# Substitutions in a minibinder against a thioredoxin domain protein

We start with a helical minibinder of 63 residues, which rests its second and third helices on a mostly loop-built surface of a thioredoxin domain protein from Cycloclasticus.

The target: MQASQIGFNPLYAEDNPILEDISQLSGYAFLEFGAPWCEHCKAAQSAIEQTLKPLQFAHVKVYDGKGLALGRAFKVRRWPTLILLKDGVELARVVRPTSTAQVNALLSSMSAG

The starting design: KLKREKRKKRLIKLTKKFFEETGGKYLSAKSLKDIIEYVKNADDEESLDFFEDNLQMLKKKAQ

Computed backbone of the complex, before any changes:
């Protein structure tokens, strides 16, 4: 799946994943929706990178808004949206984070299980 | 229909003007194309509000 990288993914891939690709992820993973022209997305990248890079889980970075069904399947309405998955199922999300504290809030859902 | 389509045309025009005036320094040609498609396909005012906010942020950077 070209849109993913372990830890922090700095690039939107040209061919975005489909729902089947996401459902096949095992363990914890992060799913991010955004666009390279999105200023809120650019503003969030440092906080996302600092939090995700040391965790070493898959980071799937989706270029949304090209008519892709995946964003609609996850009911994404704002960018960036960062979603924590376990075995392909959403546990939590954060929208337009501006700090590591906001991104770190996702991690409390890992300990619930 | 009428009000939203007028808003879309205006936002596309403003985005093209921004791209031209800044010589592509703040938006790539690919991003411009993608933004136009996004605006054309918007189905609610919230999507257009998001785009307009994004354009204002870009204009602020360019000043």
């Amino acid at each position: 799946m070209q849109a993913s990288q372990i830890g922090f993914n700095p690039l939107y891939a040209e061919d975005n994943p489909i729902l089947e690709d996401i459902s096949q992820l095992s363990g914890y993973a992060f799913l991010e929706f955004g666009a390279p022209w999105c200023e809120h997305c650019k503003a969030a990248q440092s906080a996302i990178e600092q939090t995700l890079k040391p965790l070493q889980f898959a980071h799937v970075k989706v270029y949304d808004g090209k008519g892709l069904a995946l964003g609609r399947a996850f009911k994404v309405r704002r960018w960036p949206t960062l979603i924590l998955l376990k075995d392909g199922v959403e546990l939590a999300r954060v929208v337009r984070p501006t700090s590591t504290a906001q991104v770190n809030a996702l991690l409390s859902s890992m300990s619930a299980g | 229909k009428l009000k939203r389509e007028k808003r879309k045309k205006r936002l596309i025009k403003l985005t093209k003007k921004f791209f031209e005036e800044t010589g592509g320094k703040y938006l790539s040609a690919k991003s411009l194309k993608d933004i136009i498609e996004y605006v054309k396909n918007a189905d609610d005012e919230e999507s257009l509000d998001f785009f307009e906010d994004n354009l204002q942020m870009l204009k602020k950077k360019a000043q």

Every structure and every effect on binding here comes from a prediction model, and none from the laboratory.

From helix 2, Ile35 and Tyr38 lean on the target's Trp37. From helix 3, Phe50 meets the target's Trp37 and Trp79, while Asn54 hydrogen-bonds to the target backbone at Trp37 and Glu39. Substitutions are always in the binder, and the residues they touch are always the target's.

1. We begin with Met57Val in helix 3, where the methionine lies against the target's Glu39 and His40. Predicted affinity stands below that of the starting design, which we keep. The model finds no reliable placement for the variant; perhaps the shorter valine covers that patch less well in this setting.

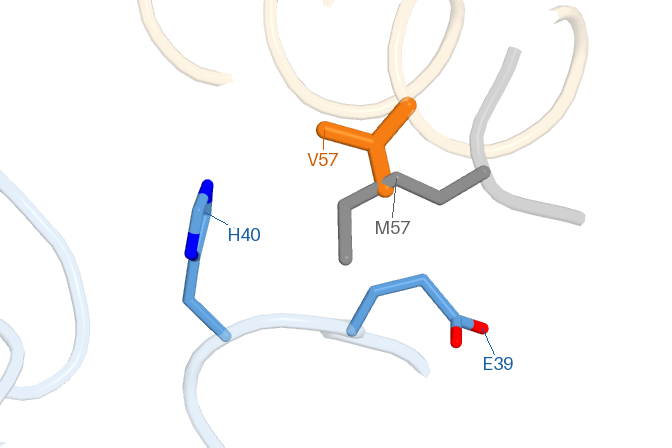
Met57Val beside the target's Glu39 and His40, with the old side chain gray, the new one orange and target residues blue. Each close-up shows one of several predicted models, with close polar atoms joined by dashes; the text counts only contacts that most of the models share.

2. Next is Asp34Gln in helix 2, where the aspartate touches and hydrogen-bonds to the target's Tyr63. This variant is predicted to bind about the same, so the starting design stays. Gln34 rests on Trp37 instead, the binder's Phe51 joins it there, and the binder's Tyr38 and Asn41 reach the target's Lys66. These gains may simply offset the lost hydrogen bond.

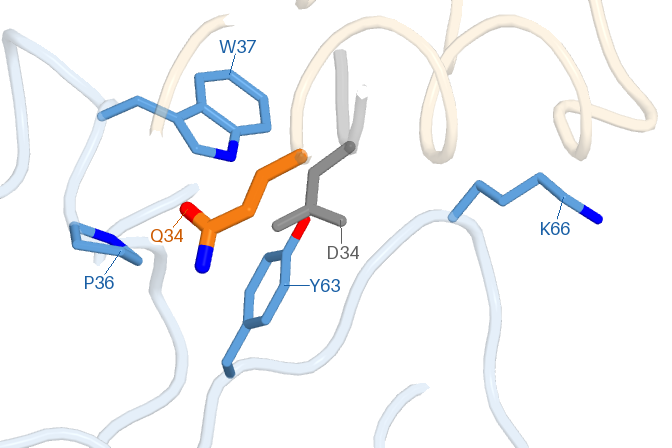
Asp34Gln with the target's Pro36, Trp37, Tyr63 and Lys66.

3. Now take Ile35Tyr/Asp44Gln/Phe50Leu. Ile35 touches the target's Trp37, loop residue Asp44 has no steady partner, and Phe50 meets Trp37, Cys38, Trp79 and Arg96. In this model, the combination appears to weaken binding. Its placement is uncertain, and although reshaping the hydrophobic contacts around Trp37 is a plausible cause, we cannot blame any one substitution.

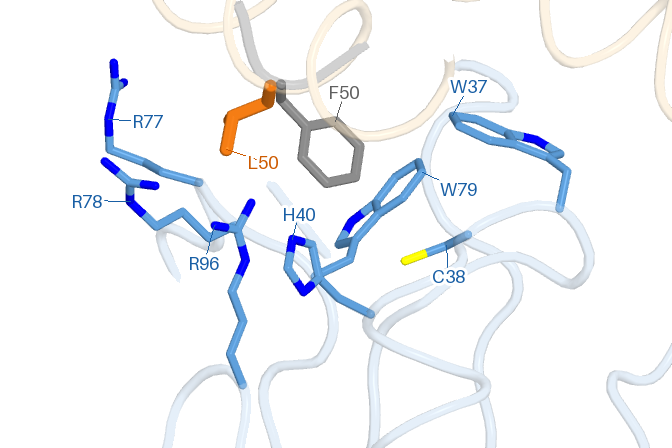
Phe50Leu, overlaid on the earlier pose, near the target's Trp37, Cys38, Trp79 and Arg96.

4. Lys61Trp replaces a helix 3 lysine that forms a salt bridge with the target's Glu39 but also lies near the like-charged Lys42. Computed affinity falls far below that of the starting design. No dependable pose emerges, though the salt bridge probably matters more than the repulsion, and tryptophan may also be too bulky.

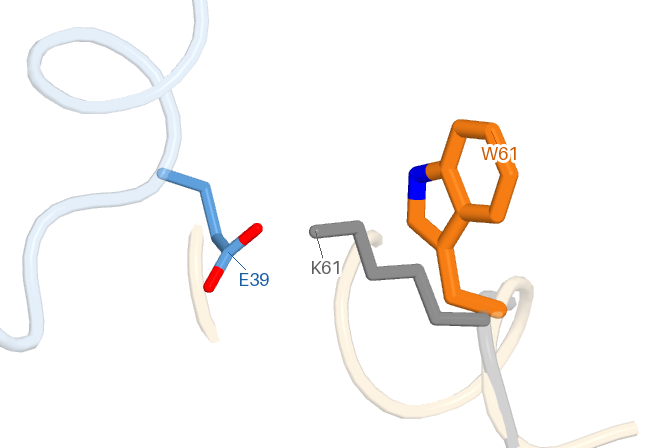
Lys61Trp, overlaid on the earlier pose, beside the target's Glu39.

5. This step combines Ser31Asp/Glu46Leu/Met57Val. Ser31 in helix 2 grazes the target's Trp37, Glu46 in helix 3 pairs with Arg77, and Met57 covers Glu39 and His40. Here the prediction is tighter binding, and this becomes the best design so far. Asp31 rests on Trp37 and Leu46 on Arg77, while Val57 keeps the methionine's partners. The binder shifts, so that its Asp44 and Ser47 engage the target's Arg72, its Asp34 loses the bond to Tyr63, and its Phe50 leaves Trp37 and Cys38. Since Met57Val alone did worse, the gain probably depends on one or both of its companions.

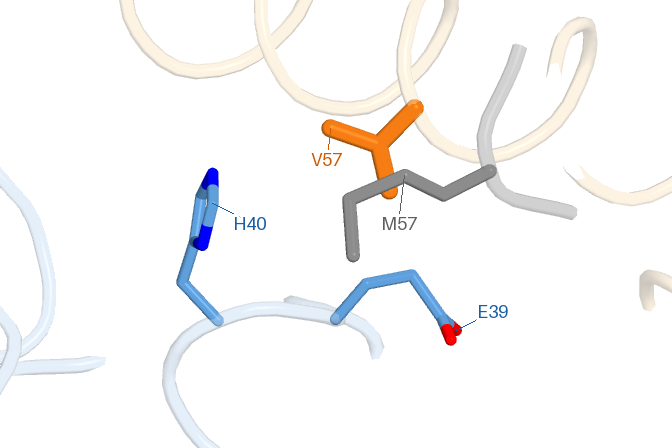
Met57Val with the target's Glu39 and His40.

6. Asp44Pro changes the loop aspartate that now forms a salt bridge with the target's Arg72. In the model, it leaves the binder far worse at binding. There is no trustworthy pose to inspect, but proline removes the charge and restricts the backbone, and either could hurt.

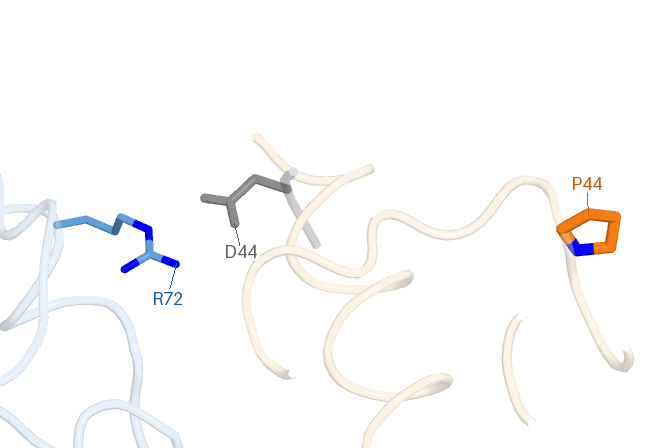
Asp44Pro, overlaid on the earlier pose, beside the target's Arg72.

7. With Leu58Phe, we change a helix 3 leucine that lies against the target's Glu39. Predicted affinity stands far below that of the best design so far. The model cannot settle on a placement, possibly because the rigid ring does not fit where leucine does.

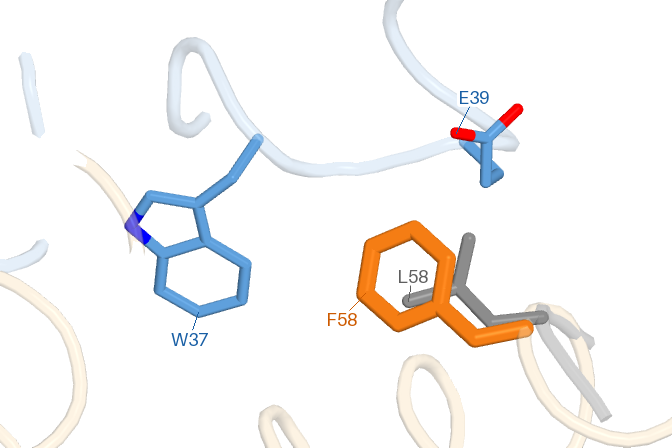
Leu58Phe near the target's Trp37 and Glu39.

8. Asp34Gln comes up again, with the aspartate now only brushing the target's Trp37 and Tyr63. The variant is predicted to bind better, and we carry it forward. Gln34 merely skims Pro36, Trp37 and Tyr63, so contacts do not explain the gain. The difference from step 2 may be that there is no longer a hydrogen bond to lose.

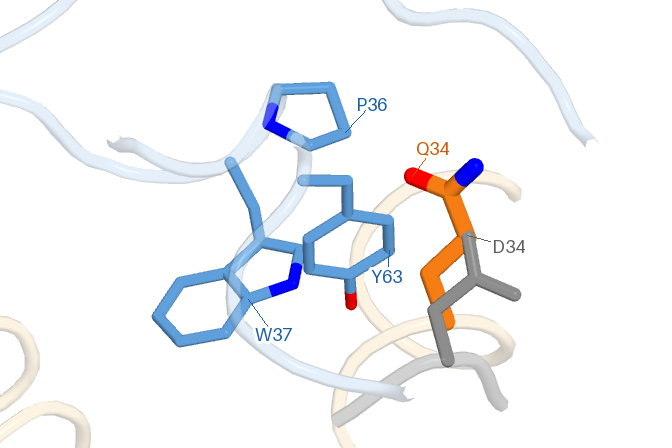
Asp34Gln with the target's Pro36, Trp37 and Tyr63.

9. Consider Arg10Glu/Glu37Ser/Tyr38Arg. The binder's Arg10, in helix 1, and Glu37, in helix 2, have no steady partners, while Tyr38 lies among the target's Trp37, Tyr63, Gly65 and Trp79. Modelled binding appears far weaker, and no reliable pose results. Losing the tyrosine ring from that aromatic patch is the likeliest cause, although this step does not isolate it.

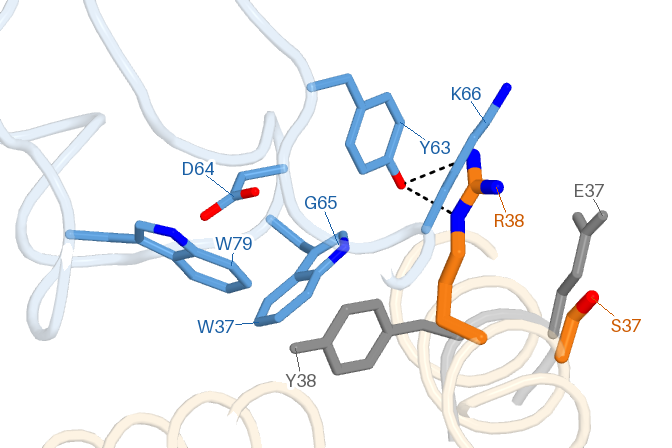
Tyr38Arg and Glu37Ser near the target's Trp37, Tyr63, Gly65 and Trp79.

10. Then comes Asp44Glu/Asn54Trp/Val57Tyr. Asp44 pairs with the target's Arg72, Asn54 hydrogen-bonds to the backbone of Trp37 and Glu39, and Val57 touches Glu39 and His40. Expected affinity lies far below that of the best design so far. The placement is uncertain, but large rings may crowd this target loop while removing the asparagine's hydrogen bonds.

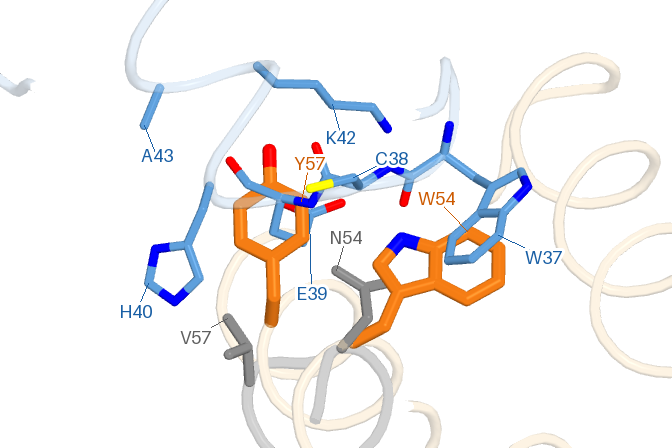
Asn54Trp and Val57Tyr, overlaid on the earlier pose, near the target's Trp37, Cys38, Glu39 and His40.

11. Asp31Ser restores the serine where aspartate rests on the target's Trp37 and forms a salt bridge with Lys42. This one is computed to bind far worse. Serine only grazes Trp37 and has no charge to offer Lys42, which suggests that Asp31 contributes to the gain in step 5.

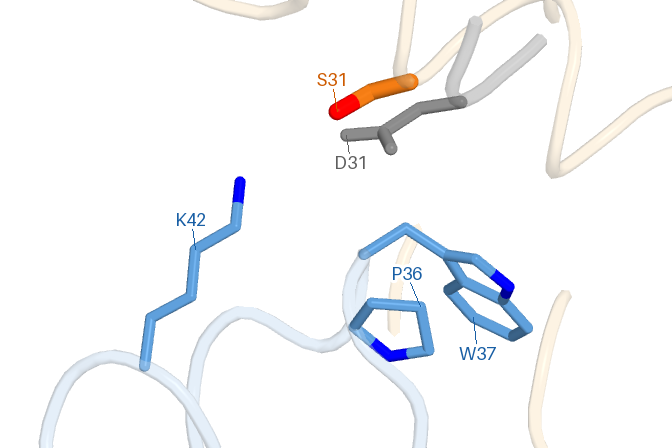
Asp31Ser with the target's Pro36, Trp37 and Lys42.

12. Now Asp44Glu comes alone, lengthening the side chain that pairs with the target's Arg72. In this model, it appears to make a poorer binder. Glu44 only brushes Gly67, Leu68 and Arg72. The charge is unchanged, so the salt bridge seems to depend on aspartate's shorter reach.

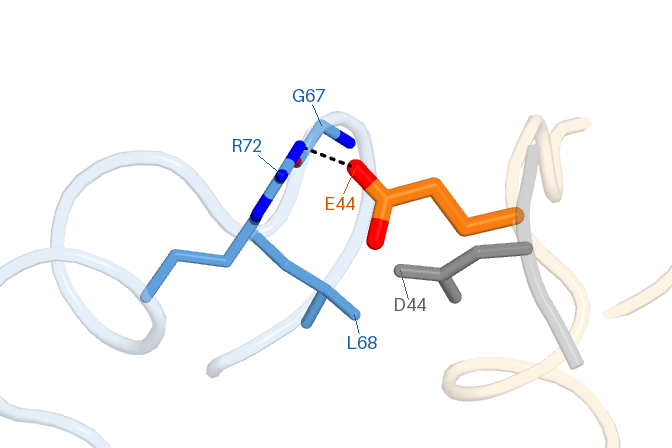
Asp44Glu with the target's Gly67, Leu68 and Arg72.

13. Phe51Val replaces a helix 3 ring that lies against the target's Trp37. Predicted affinity stands far above that of the best design so far, and we keep the substitution. Val51 still touches Trp37, while the binder's Tyr38 gains a hydrogen bond to the backbone of Asp64 and its Asn54 loses contact with Cys38. The smaller side chain may let helix 2 seat more comfortably.

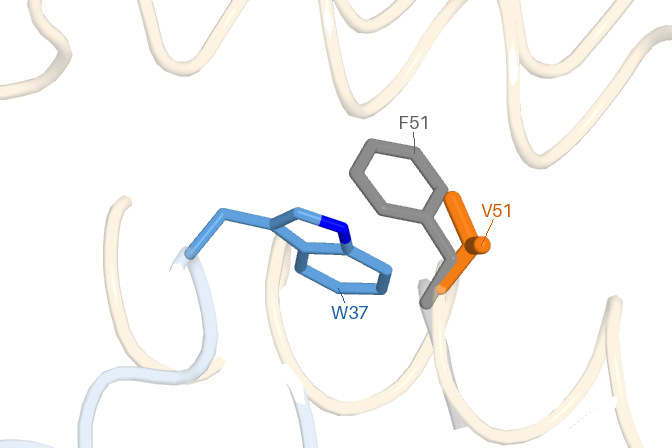
Phe51Val beside the target's Trp37.

14. Next door, Phe50Ile replaces a ring that now lies along the target's Arg77, Arg78 and Trp79. The prediction for this variant is much weaker binding. Ile50 keeps only Trp79. The binder's Leu46 and Ser47 let go of Arg72, although its Asp43 pairs with it, and Tyr38 loses its backbone bond. A flat ring apparently spans this stretch better than a branched chain.

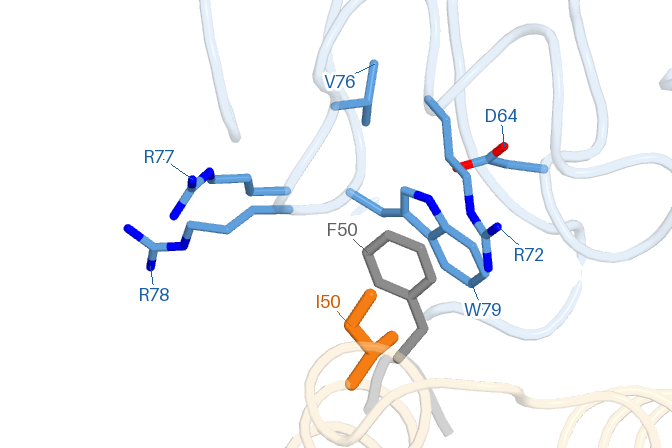
Phe50Ile with the target's Arg72, Arg77, Arg78 and Trp79.

15. In Glu20Tyr/Leu46Asp/Phe50Asp, Glu20 of helix 1 has no steady partner, Leu46 now rests on the target's Arg72, and Phe50 spans Arg77 to Trp79. The modelled binder comes out far worse at binding. The pose shifts, Tyr20 and Asp46 make no lasting contact, and Asp50 touches only Trp79. Acids might seem suited to these arginines, but here they apparently cannot replace nonpolar packing.

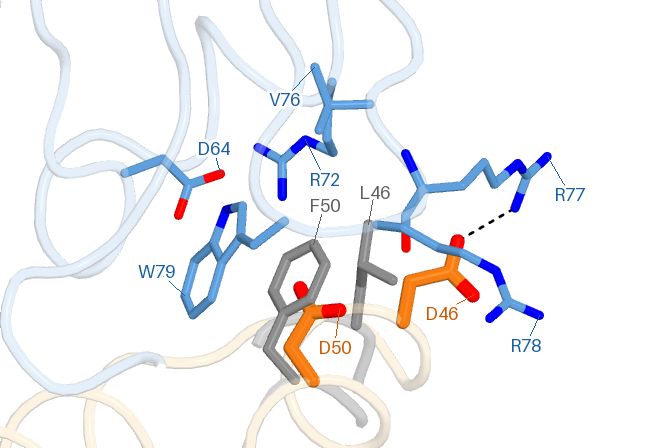
Phe50Asp and Leu46Asp with the target's Arg72, Arg77, Arg78 and Trp79.

16. Asp31Trp changes the aspartate that touches the target's Trp37 and pairs with Lys42, close to the like-charged Glu39. Computed affinity is below that of the best design so far. Trp31 lies against Pro36 and Trp37. That packing may partly repay the lost salt bridge, which would fit the larger loss with serine.

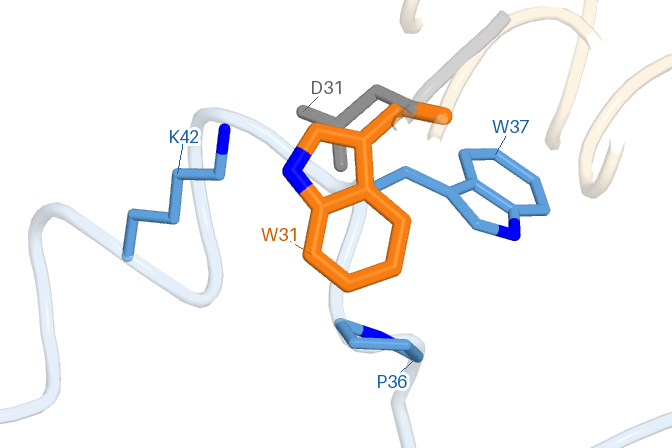
Asp31Trp with the target's Pro36, Trp37 and Lys42.

17. We turn to Gln34Asp/Leu46Glu/Ser47Ile. Gln34 skims the target's Pro36, Trp37 and Tyr63, while in helix 3 Leu46 touches Arg72 and Ser47 hydrogen-bonds to it. The variant is expected to bind far worse. Asp34 makes only light contact, Glu46 pairs with Arg77, and Ile47 meets Leu68. Loosening the hold on Arg72 may be costly, but the substitution from step 8 is also undone.

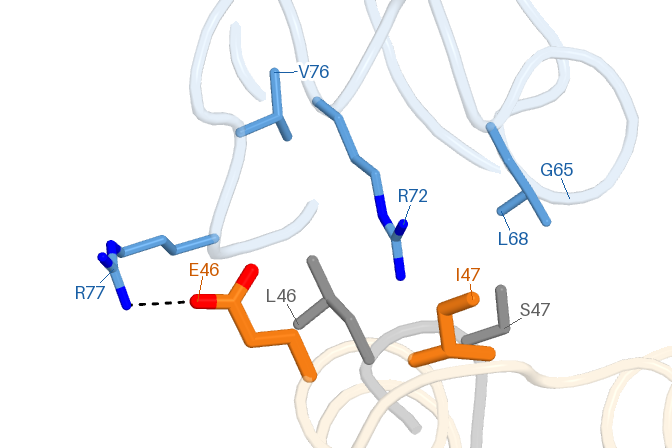
Leu46Glu and Ser47Ile with the target's Leu68, Arg72 and Arg77.

18. Asp31His/Tyr38Leu/Phe50Trp changes the aspartate at the target's Trp37 and Lys42, the tyrosine in the aromatic patch by Asp64, and the ring along Arg77 to Trp79. In this model, binding appears far weaker. His31 keeps Trp37 without the salt bridge, and Leu38 reaches only Trp37 and Gly65. Trp50 keeps the old contacts and adds a hydrogen bond to the Arg77 backbone, but the binder's Leu46 and Ser47 lose Arg72. The losses probably outweigh that bond, though we cannot apportion them.

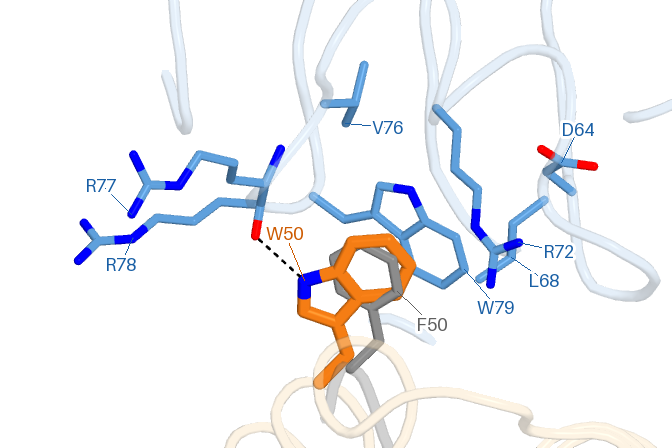
Phe50Trp with the target's Arg72, Arg77, Arg78 and Trp79.

The best design overall comes from step 13. It carries Ser31Asp/Asp34Gln/Glu46Leu/Phe51Val/Met57Val, has a confidently modelled interface, and is predicted to bind far better than the start.

Its sequence: KLKREKRKKRLIKLTKKFFEETGGKYLSAKDLKQIIEYVKNADDELSLDFVEDNLQVLKKKAQ

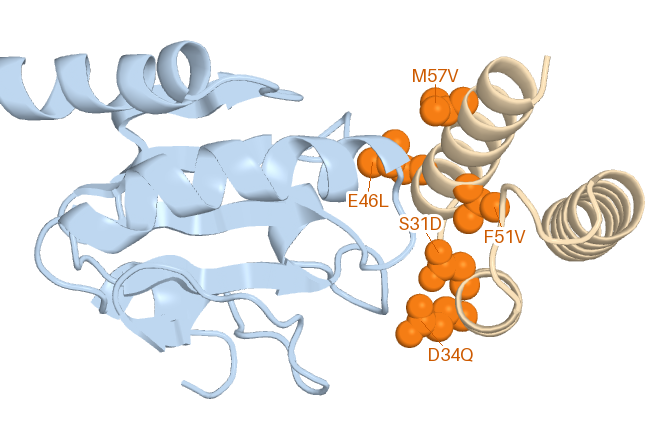
The whole final complex, with the target pale blue, the binder pale orange and side chains that differ from the start as orange spheres.

So what does this target want? The predictions favor aromatic rings at binder positions 38 and 50: a tyrosine among the target's Trp37, Tyr63 and Trp79, and a phenylalanine along Arg77 to Trp79. Near the target's Trp37, they prefer valine to phenylalanine at 51 and, in the shifted pose, glutamine to aspartate at 34.

Around that core, they favor well-placed charges, with Asp31 facing the target's Lys42, Asp44 facing Arg72 and Lys61 facing Glu39. They also support keeping the binder's Leu46 and Ser47 on Arg72 and its Asn54 on the target backbone, though that evidence comes only from combined substitutions. What they disfavor is removing those salt bridges, lengthening or stiffening position 44, giving up the ring at 50, and putting bulky rings on the part of helix 3 that faces the target's Glu39.